# Changing a minibinder against ribosome maturation factor RimM

The target was ribosome maturation factor RimM from the Bacteroidota/Chlorobiota group.

Target sequence: MAEEKDTYSIDECYELGKIIKPHGLKGEVSIFLDVDYPEDYEEMDSVLVHLNGELVDFDIEQIRILPNKPKTALVKLATIDKIEQTEDLIGALLYLPLDVLPELGEKEFYYHEVIGFEVMDKTLGFISTIDSVYSFTEGSLLVLEYKGKEVLIPINDETIAEVDREKKILHVNLPDGLLDVYLS

Starting binder sequence: SPKEDIQEFLEFAKEFLEEPKEIAEEALEDEDDGDLDDYYEKQLKKAKRKIKIVEDLLEKLNQ

All structures, and all verdicts on whether a change strengthened, weakened or preserved binding, were computed rather than measured.

1. Introducing P2Y and I6L into the starting binder, the first parent, greatly decreased its predicted affinity. In the binder's first helix, Ile6 had rested against the target's Pro175, Gly177, Leu178 and Val181, while Pro2 only grazed target Asp176. The new design could not be placed reliably on the target, so its contacts offered no explanation. Neither change could be blamed alone, and both were discarded.

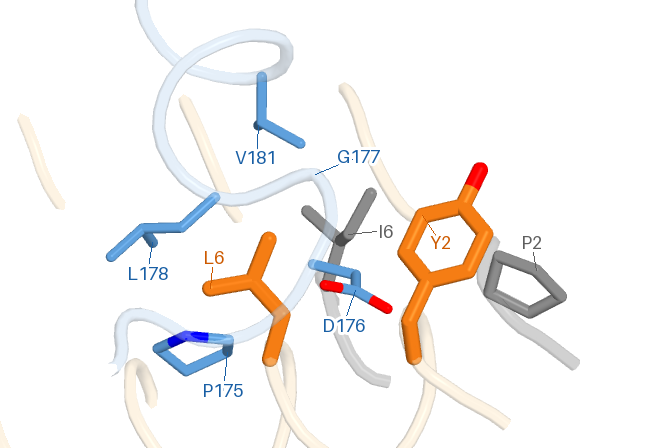
I6L and P2Y near target Pro175, Asp176, Gly177, Leu178 and Val181, with old side chains in gray, new ones in orange and target residues in blue. Dashes in these pictures mark polar contacts in a single prediction; some don't hold up in repeat predictions, and the text doesn't count them.

2. Incorporating F16I, I23K and D35Y was predicted to boost affinity. Binder Ile16 gave up the phenylalanine's contacts with target Phe136 and Ser140 but reached Pro154, and binder Lys23 just brushed target Thr137. In the binder's loop, Tyr35 lay against target Lys18 and Ile20, where aspartate had made no lasting contact. The added packing may have helped, though no change was tested alone. This design became the parent.

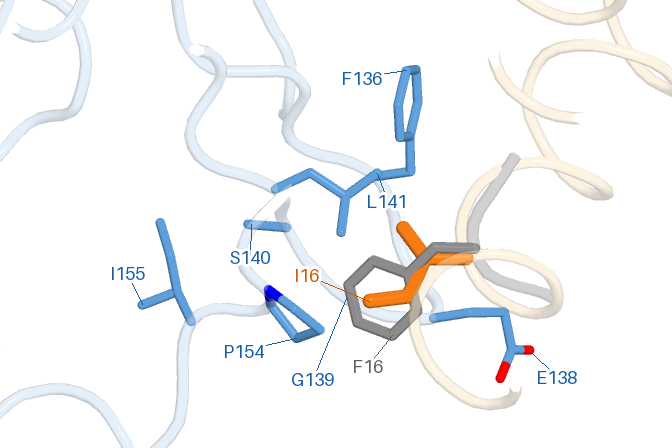
F16I among target Phe136, Gly139, Ser140, Leu141 and Pro154.

3. The computed call for P20I was that binding went up. In the parent, binder Pro20 touched only target Phe136, whereas isoleucine also reached Tyr134. Further along the helix, binder Lys23 and Ala24 settled against target Thr137 and Phe136, and the backbone of binder Ala27 hydrogen-bonded to target Lys69. Proline cannot donate a backbone hydrogen bond, so replacing it plausibly steadied the helix. The change was carried forward.

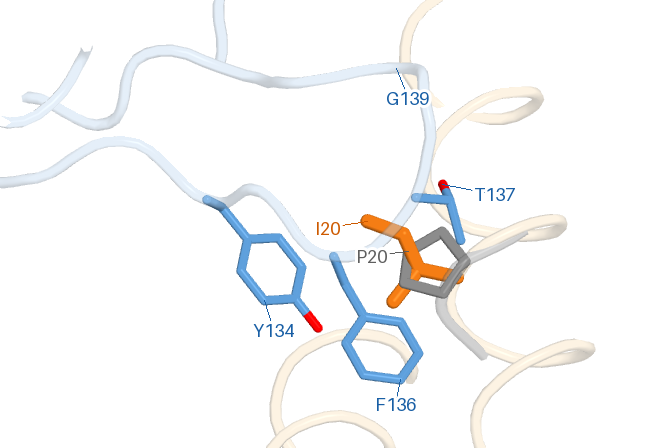
P20I beside target Tyr134, Phe136, Thr137 and Gly139.

4. With Y35E and Q43E, predicted binding held steady. Binder Glu35 kept the tyrosine's contact with target Ile20 but not the one it had made with Lys21 in this parent. In the second helix, binder Glu43 retained the glutamine's contacts with target Tyr134 and Phe136 and added a hydrogen bond to Tyr134. Either these differences mattered little or they cancelled, and the parent was kept.

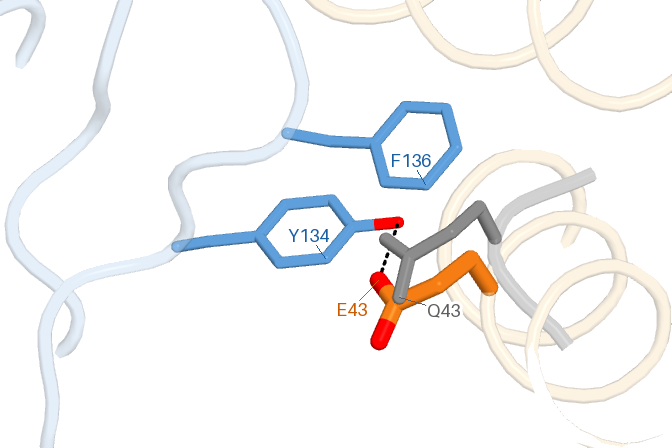
Q43E next to target Tyr134 and Phe136.

5. Introducing L61N left the modelled affinity essentially unchanged. Near the end of the binder's second helix, leucine and asparagine alike only skimmed target Val181. Such a peripheral position probably gained little from being hydrophobic, and the change was not adopted.

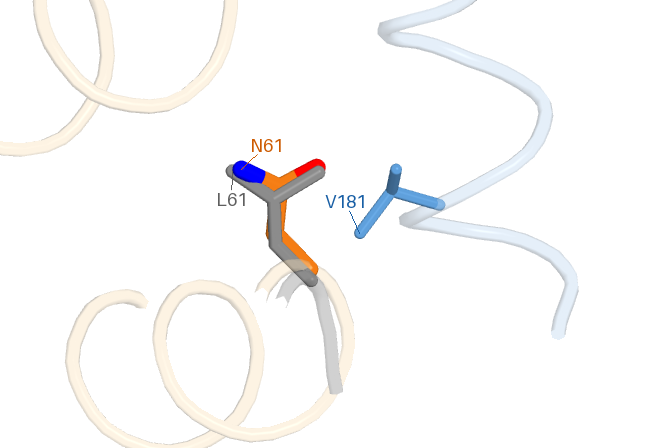
L61N near target Val181.

6. Incorporating Y40E reduced the predicted affinity. Tyr40, in the binder's second helix, had lain against target Lys69, Pro70 and Phe136 and hydrogen-bonded to Thr72 and the Pro70 backbone. Glutamate made no persistent contact, and binder Lys23 and Ala24 also lost their hold. The ring apparently bridged two target loops in a way that a shorter, charged side chain could not, even with a lysine nearby. Tyr40 stayed.

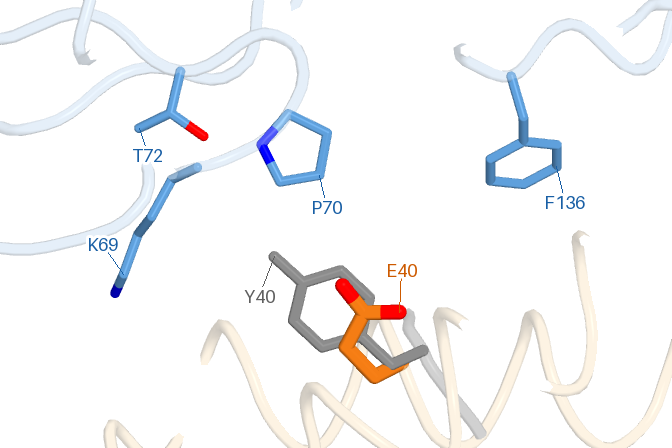
Y40E with target Lys69, Pro70, Thr72 and Phe136.

7. For I53R, the prediction was that binding stayed flat. Ile53 of the binder's second helix had leaned on target Glu150, whereas arginine hydrogen-bonded to the backbones of target Glu150 and Tyr182. Meanwhile, binder Arg49 lost its salt bridge to Glu150. One set of polar interactions may simply have replaced another, so the parent remained.

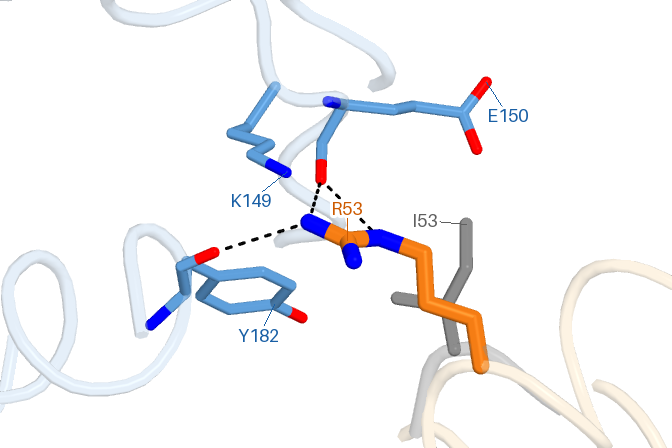
I53R beside target Lys149, Glu150 and Tyr182.

8. With L10R, predicted binding weakened sharply. Leu10 of the binder's first helix had sat against target Leu178, and the arginine design yielded no trustworthy bound arrangement. A likely reason is that this hydrophobic patch could not accommodate a long, charged side chain, which is costly to remove from water. The change was rejected.

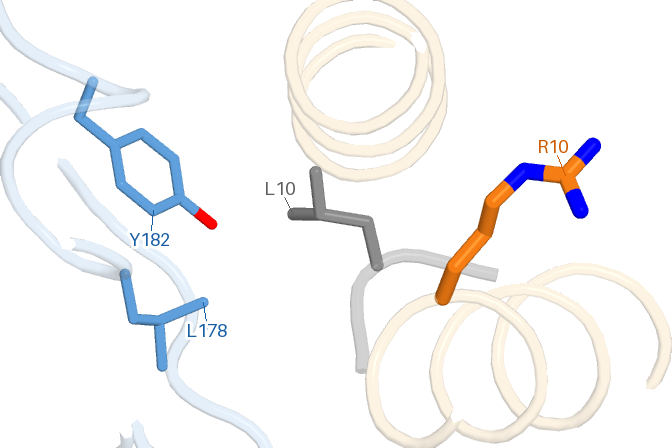
L10R near target Leu178 and Tyr182.

9. Introducing E19D made no appreciable difference to the computed affinity. Glu19 in the binder's first helix had touched target Thr137, and the shorter aspartate hydrogen-bonded to it instead. A new hydrogen bond often yields little because it replaces bonds to water, which may have been the case here. The parent kept Glu19.

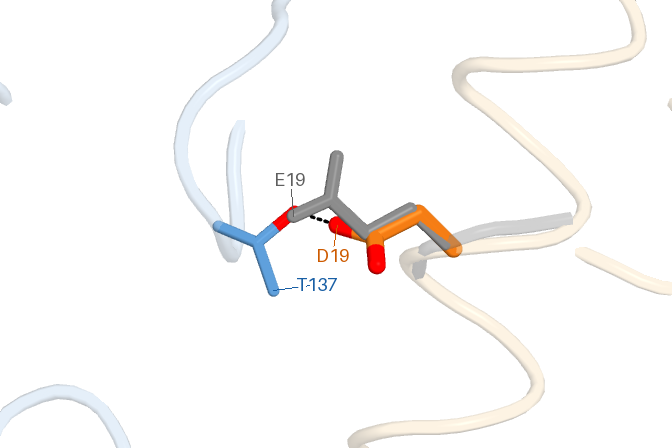
E19D next to target Thr137.

10. Incorporating E19T, I20S and A47W was predicted to reduce affinity. Binder Thr19 touched target Glu138 instead of Thr137, and binder Ser20 kept target Phe136 but lost Tyr134. In the second helix, binder Trp47 still met Tyr134 but lacked the alanine's backbone hydrogen bond to it, and binder Leu17 lost touch with that tyrosine too. A poorer fit around Tyr134 was a plausible cause, though it could not be assigned to one change. All three were dropped.

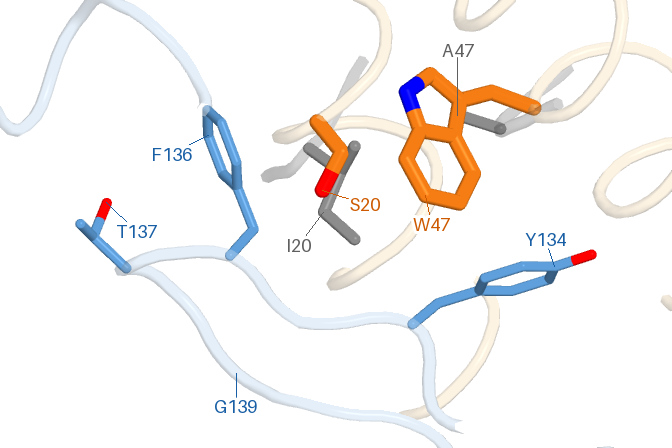
I20S and A47W around target Tyr134, Phe136, Thr137 and Gly139.

11. The computed call for D30E was that binding stayed level. In the binder's loop, the longer glutamate kept the contact with target Lys69 and added packing and a hydrogen bond to Asn68. However, binder Asp32 lost a salt bridge to target Lys21, and binder Ala47 no longer rested on target Tyr134. Gains and losses may have balanced, and the parent was retained.

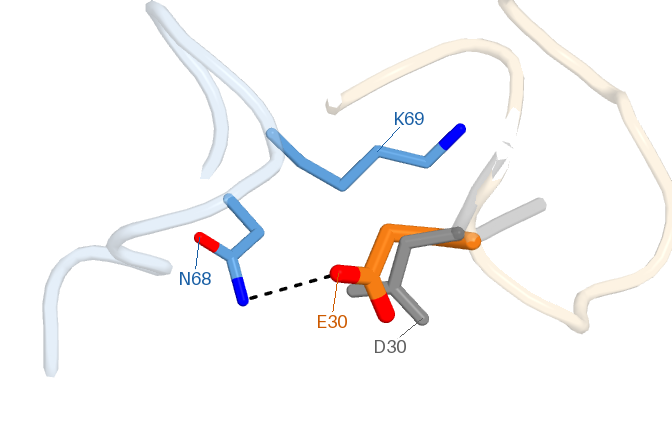
D30E beside target Asn68 and Lys69.

12. With D33G, L36M and L57A, modelled binding held steady. In the binder's loop, Gly33 gave up the aspartate's salt bridge to target Lys21, while Met36 reached target Phe32 in addition to target Ile20. In the second helix, binder Ala57 still touched target Val181 and Tyr182, as leucine had. A small nonpolar residue thus seemed adequate at position 57, at least in this combination. None of the changes was carried forward.

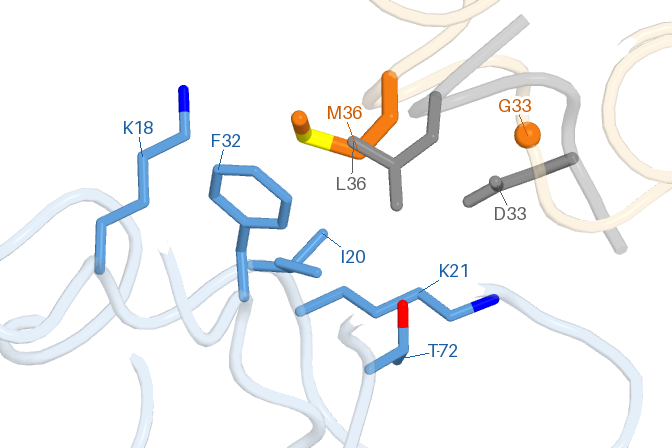
L36M and D33G near target Lys18, Ile20, Lys21, Phe32 and Thr72.

13. Introducing F9L left the predicted affinity about the same. Phe9 of the binder's first helix had spanned target Ile153, Pro154, Thr159, Leu174, Pro175 and Leu178, of which leucine kept only the prolines and Leu178. Covering the heart of this hydrophobic patch appeared sufficient, so a long list of contacts did not make a residue irreplaceable. The parent kept Phe9.

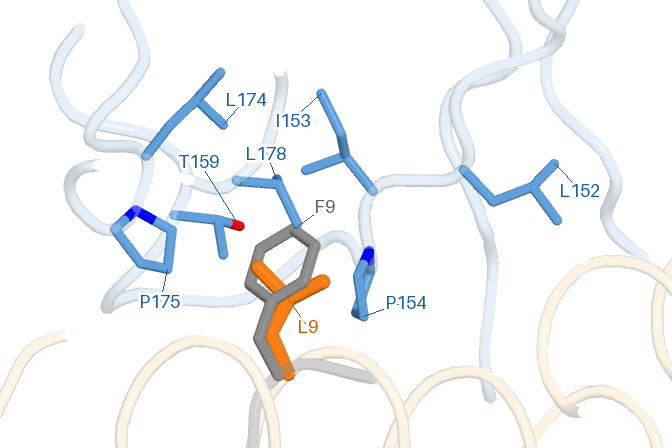
F9L among target Ile153, Pro154, Thr159, Leu174, Pro175 and Leu178.

14. Incorporating I6S and I16Q did not appreciably alter the computed affinity. Binder Ser6 only grazed the target stretch from Pro175 to Leu178, where isoleucine had nestled, and binder Gln16 kept target Gly139 but lost Leu141 and Pro154. New contacts from binder Pro2, Asp5 and Leu61 may have compensated. Neither position seemed to strictly need a hydrophobic side chain, but the parent stayed as it was.

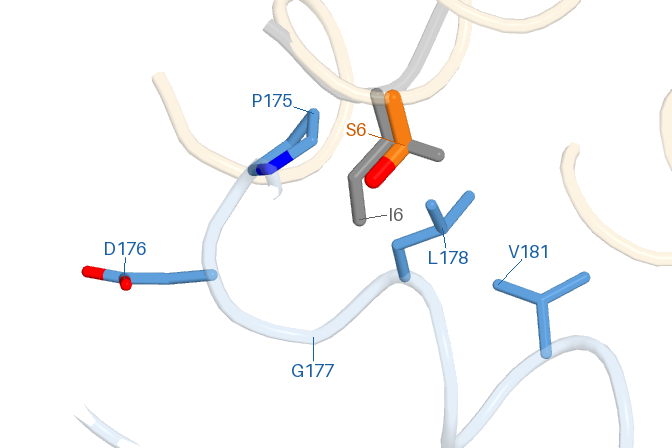
I6S beside target Pro175, Asp176, Gly177, Leu178 and Val181.

15. For I20A, Q43E and K46E, predicted binding came out flat. Binder Ala20 kept target Phe136 but lost Tyr134, binder Glu43 kept its backbone hydrogen bond to Tyr134 but left Phe136, and binder Glu46 touched Tyr134 as lysine had. The tolerance of helix-friendly alanine suggested that P20I had helped more by removing proline than by adding bulk. Serine, a poorer helix former, fitted that reading, although both small residues came with other changes. The parent was kept.

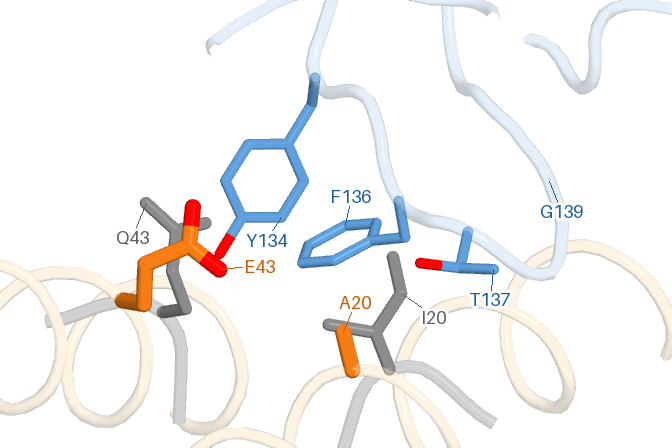
I20A and Q43E with target Tyr134, Phe136, Thr137 and Gly139.

16. With L17F and R49N, modelled binding weakened greatly. Binder Phe17 kept the leucine's contacts with target Tyr134 and Leu141 and added Leu152, while binder Asn49 lost the arginine's salt bridge to target Glu150. Binder Ile6, Phe9 and Ala13 also lost contact with target Pro175, Leu174 and Pro154, respectively. The bulkier ring may have displaced the first helix, especially as the same salt bridge had vanished without net cost in design 7. Neither change was isolated, and both were discarded.

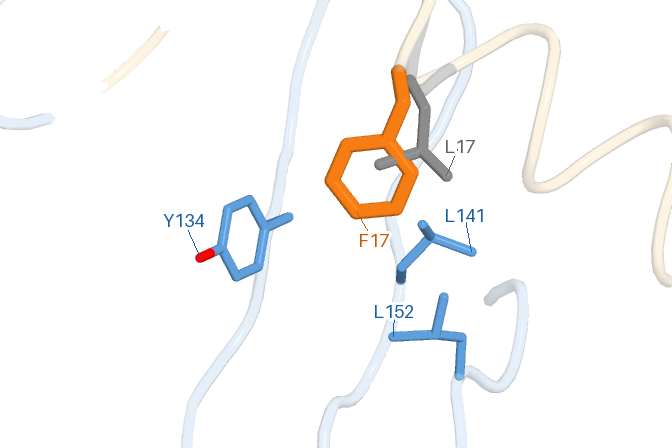
L17F against target Tyr134, Leu141 and Leu152.

17. Introducing I20H and Q43K increased the binder's predicted affinity. Where isoleucine had only touched target Tyr134 and Phe136, binder His20 lay along Tyr134 to Thr137 and hydrogen-bonded to Tyr134 and the backbones of Glu138 and Gly139. Binder Lys43 stayed against Phe136, bonding to the backbone of target Ser135 in place of the glutamine's backbone bond to Tyr134. Binder Leu36 and Tyr39 gained contacts, while Ile16 and Glu19 lost some. The pair plausibly worked by satisfying polar groups on the target loop, and both changes entered the new parent.

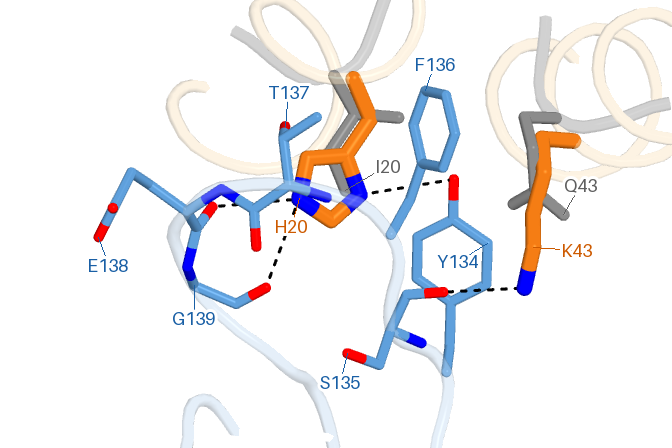
I20H and Q43K along the target stretch from Tyr134 to Gly139.

18. Incorporating L17M and L57R was predicted to reduce affinity severely. Binder Met17 still met target Tyr134 and Leu141, and binder Arg57 kept the leucine's contacts with target Val181 and Tyr182 while adding hydrogen bonds to the Val181 and Ser184 backbones. Yet binder Ile6 lost target Pro175, and binder Phe9 lost target Ile153 and Leu174. The resemblance to design 16 suggested that replacing Leu17 shifted the first helix, though a charge beside Val181 could also have been costly. Both changes were rejected.

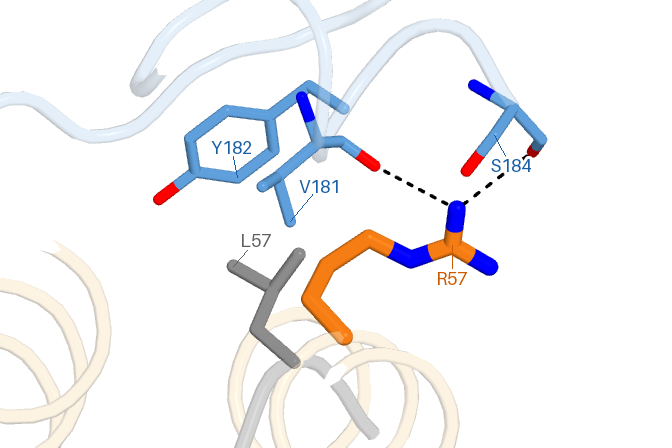
L57R near target Val181, Tyr182 and Ser184.

Design 17 was the best overall and was predicted to bind far better than the starting binder, with a confidently modelled interface. Relative to the start, it carried F16I, P20H, I23K, D35Y and Q43K.

Final binder sequence: SPKEDIQEFLEFAKEILEEHKEKAEEALEDEDDGYLDDYYEKKLKKAKRKIKIVEDLLEKLNQ

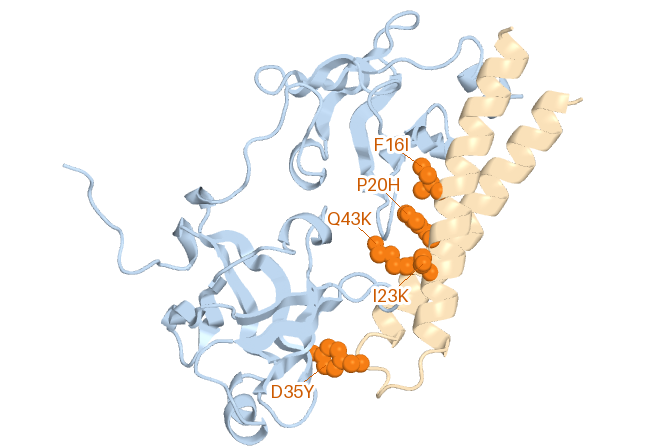
The whole final complex, with the target in pale blue, the binder in pale orange and the side chains that differ from the start as orange spheres.

Against this target, the predictions favored a first helix with a hydrophobic face: binder Leu10 on target Leu178, phenylalanine or leucine at binder position 9 on target Pro154 and Pro175, and binder Leu17 on target Tyr134 and Leu141. Around target Phe136, they favored binder Tyr40 bridging to the Pro70 loop, together with His20 and Lys43 as a pair that combined packing with hydrogen bonds to the target's backbone. Binder Ile16, Lys23 and Tyr35 helped as a group, but none was shown to be essential.

The predictions disfavored arginine at binder position 10, glutamate at 40 and proline at 20. Replacing Leu17, or combining P2Y with I6L, also warranted caution, although that evidence came only from paired changes. Extra hydrogen bonds from binder positions 19, 30 and 53 brought no predicted gain.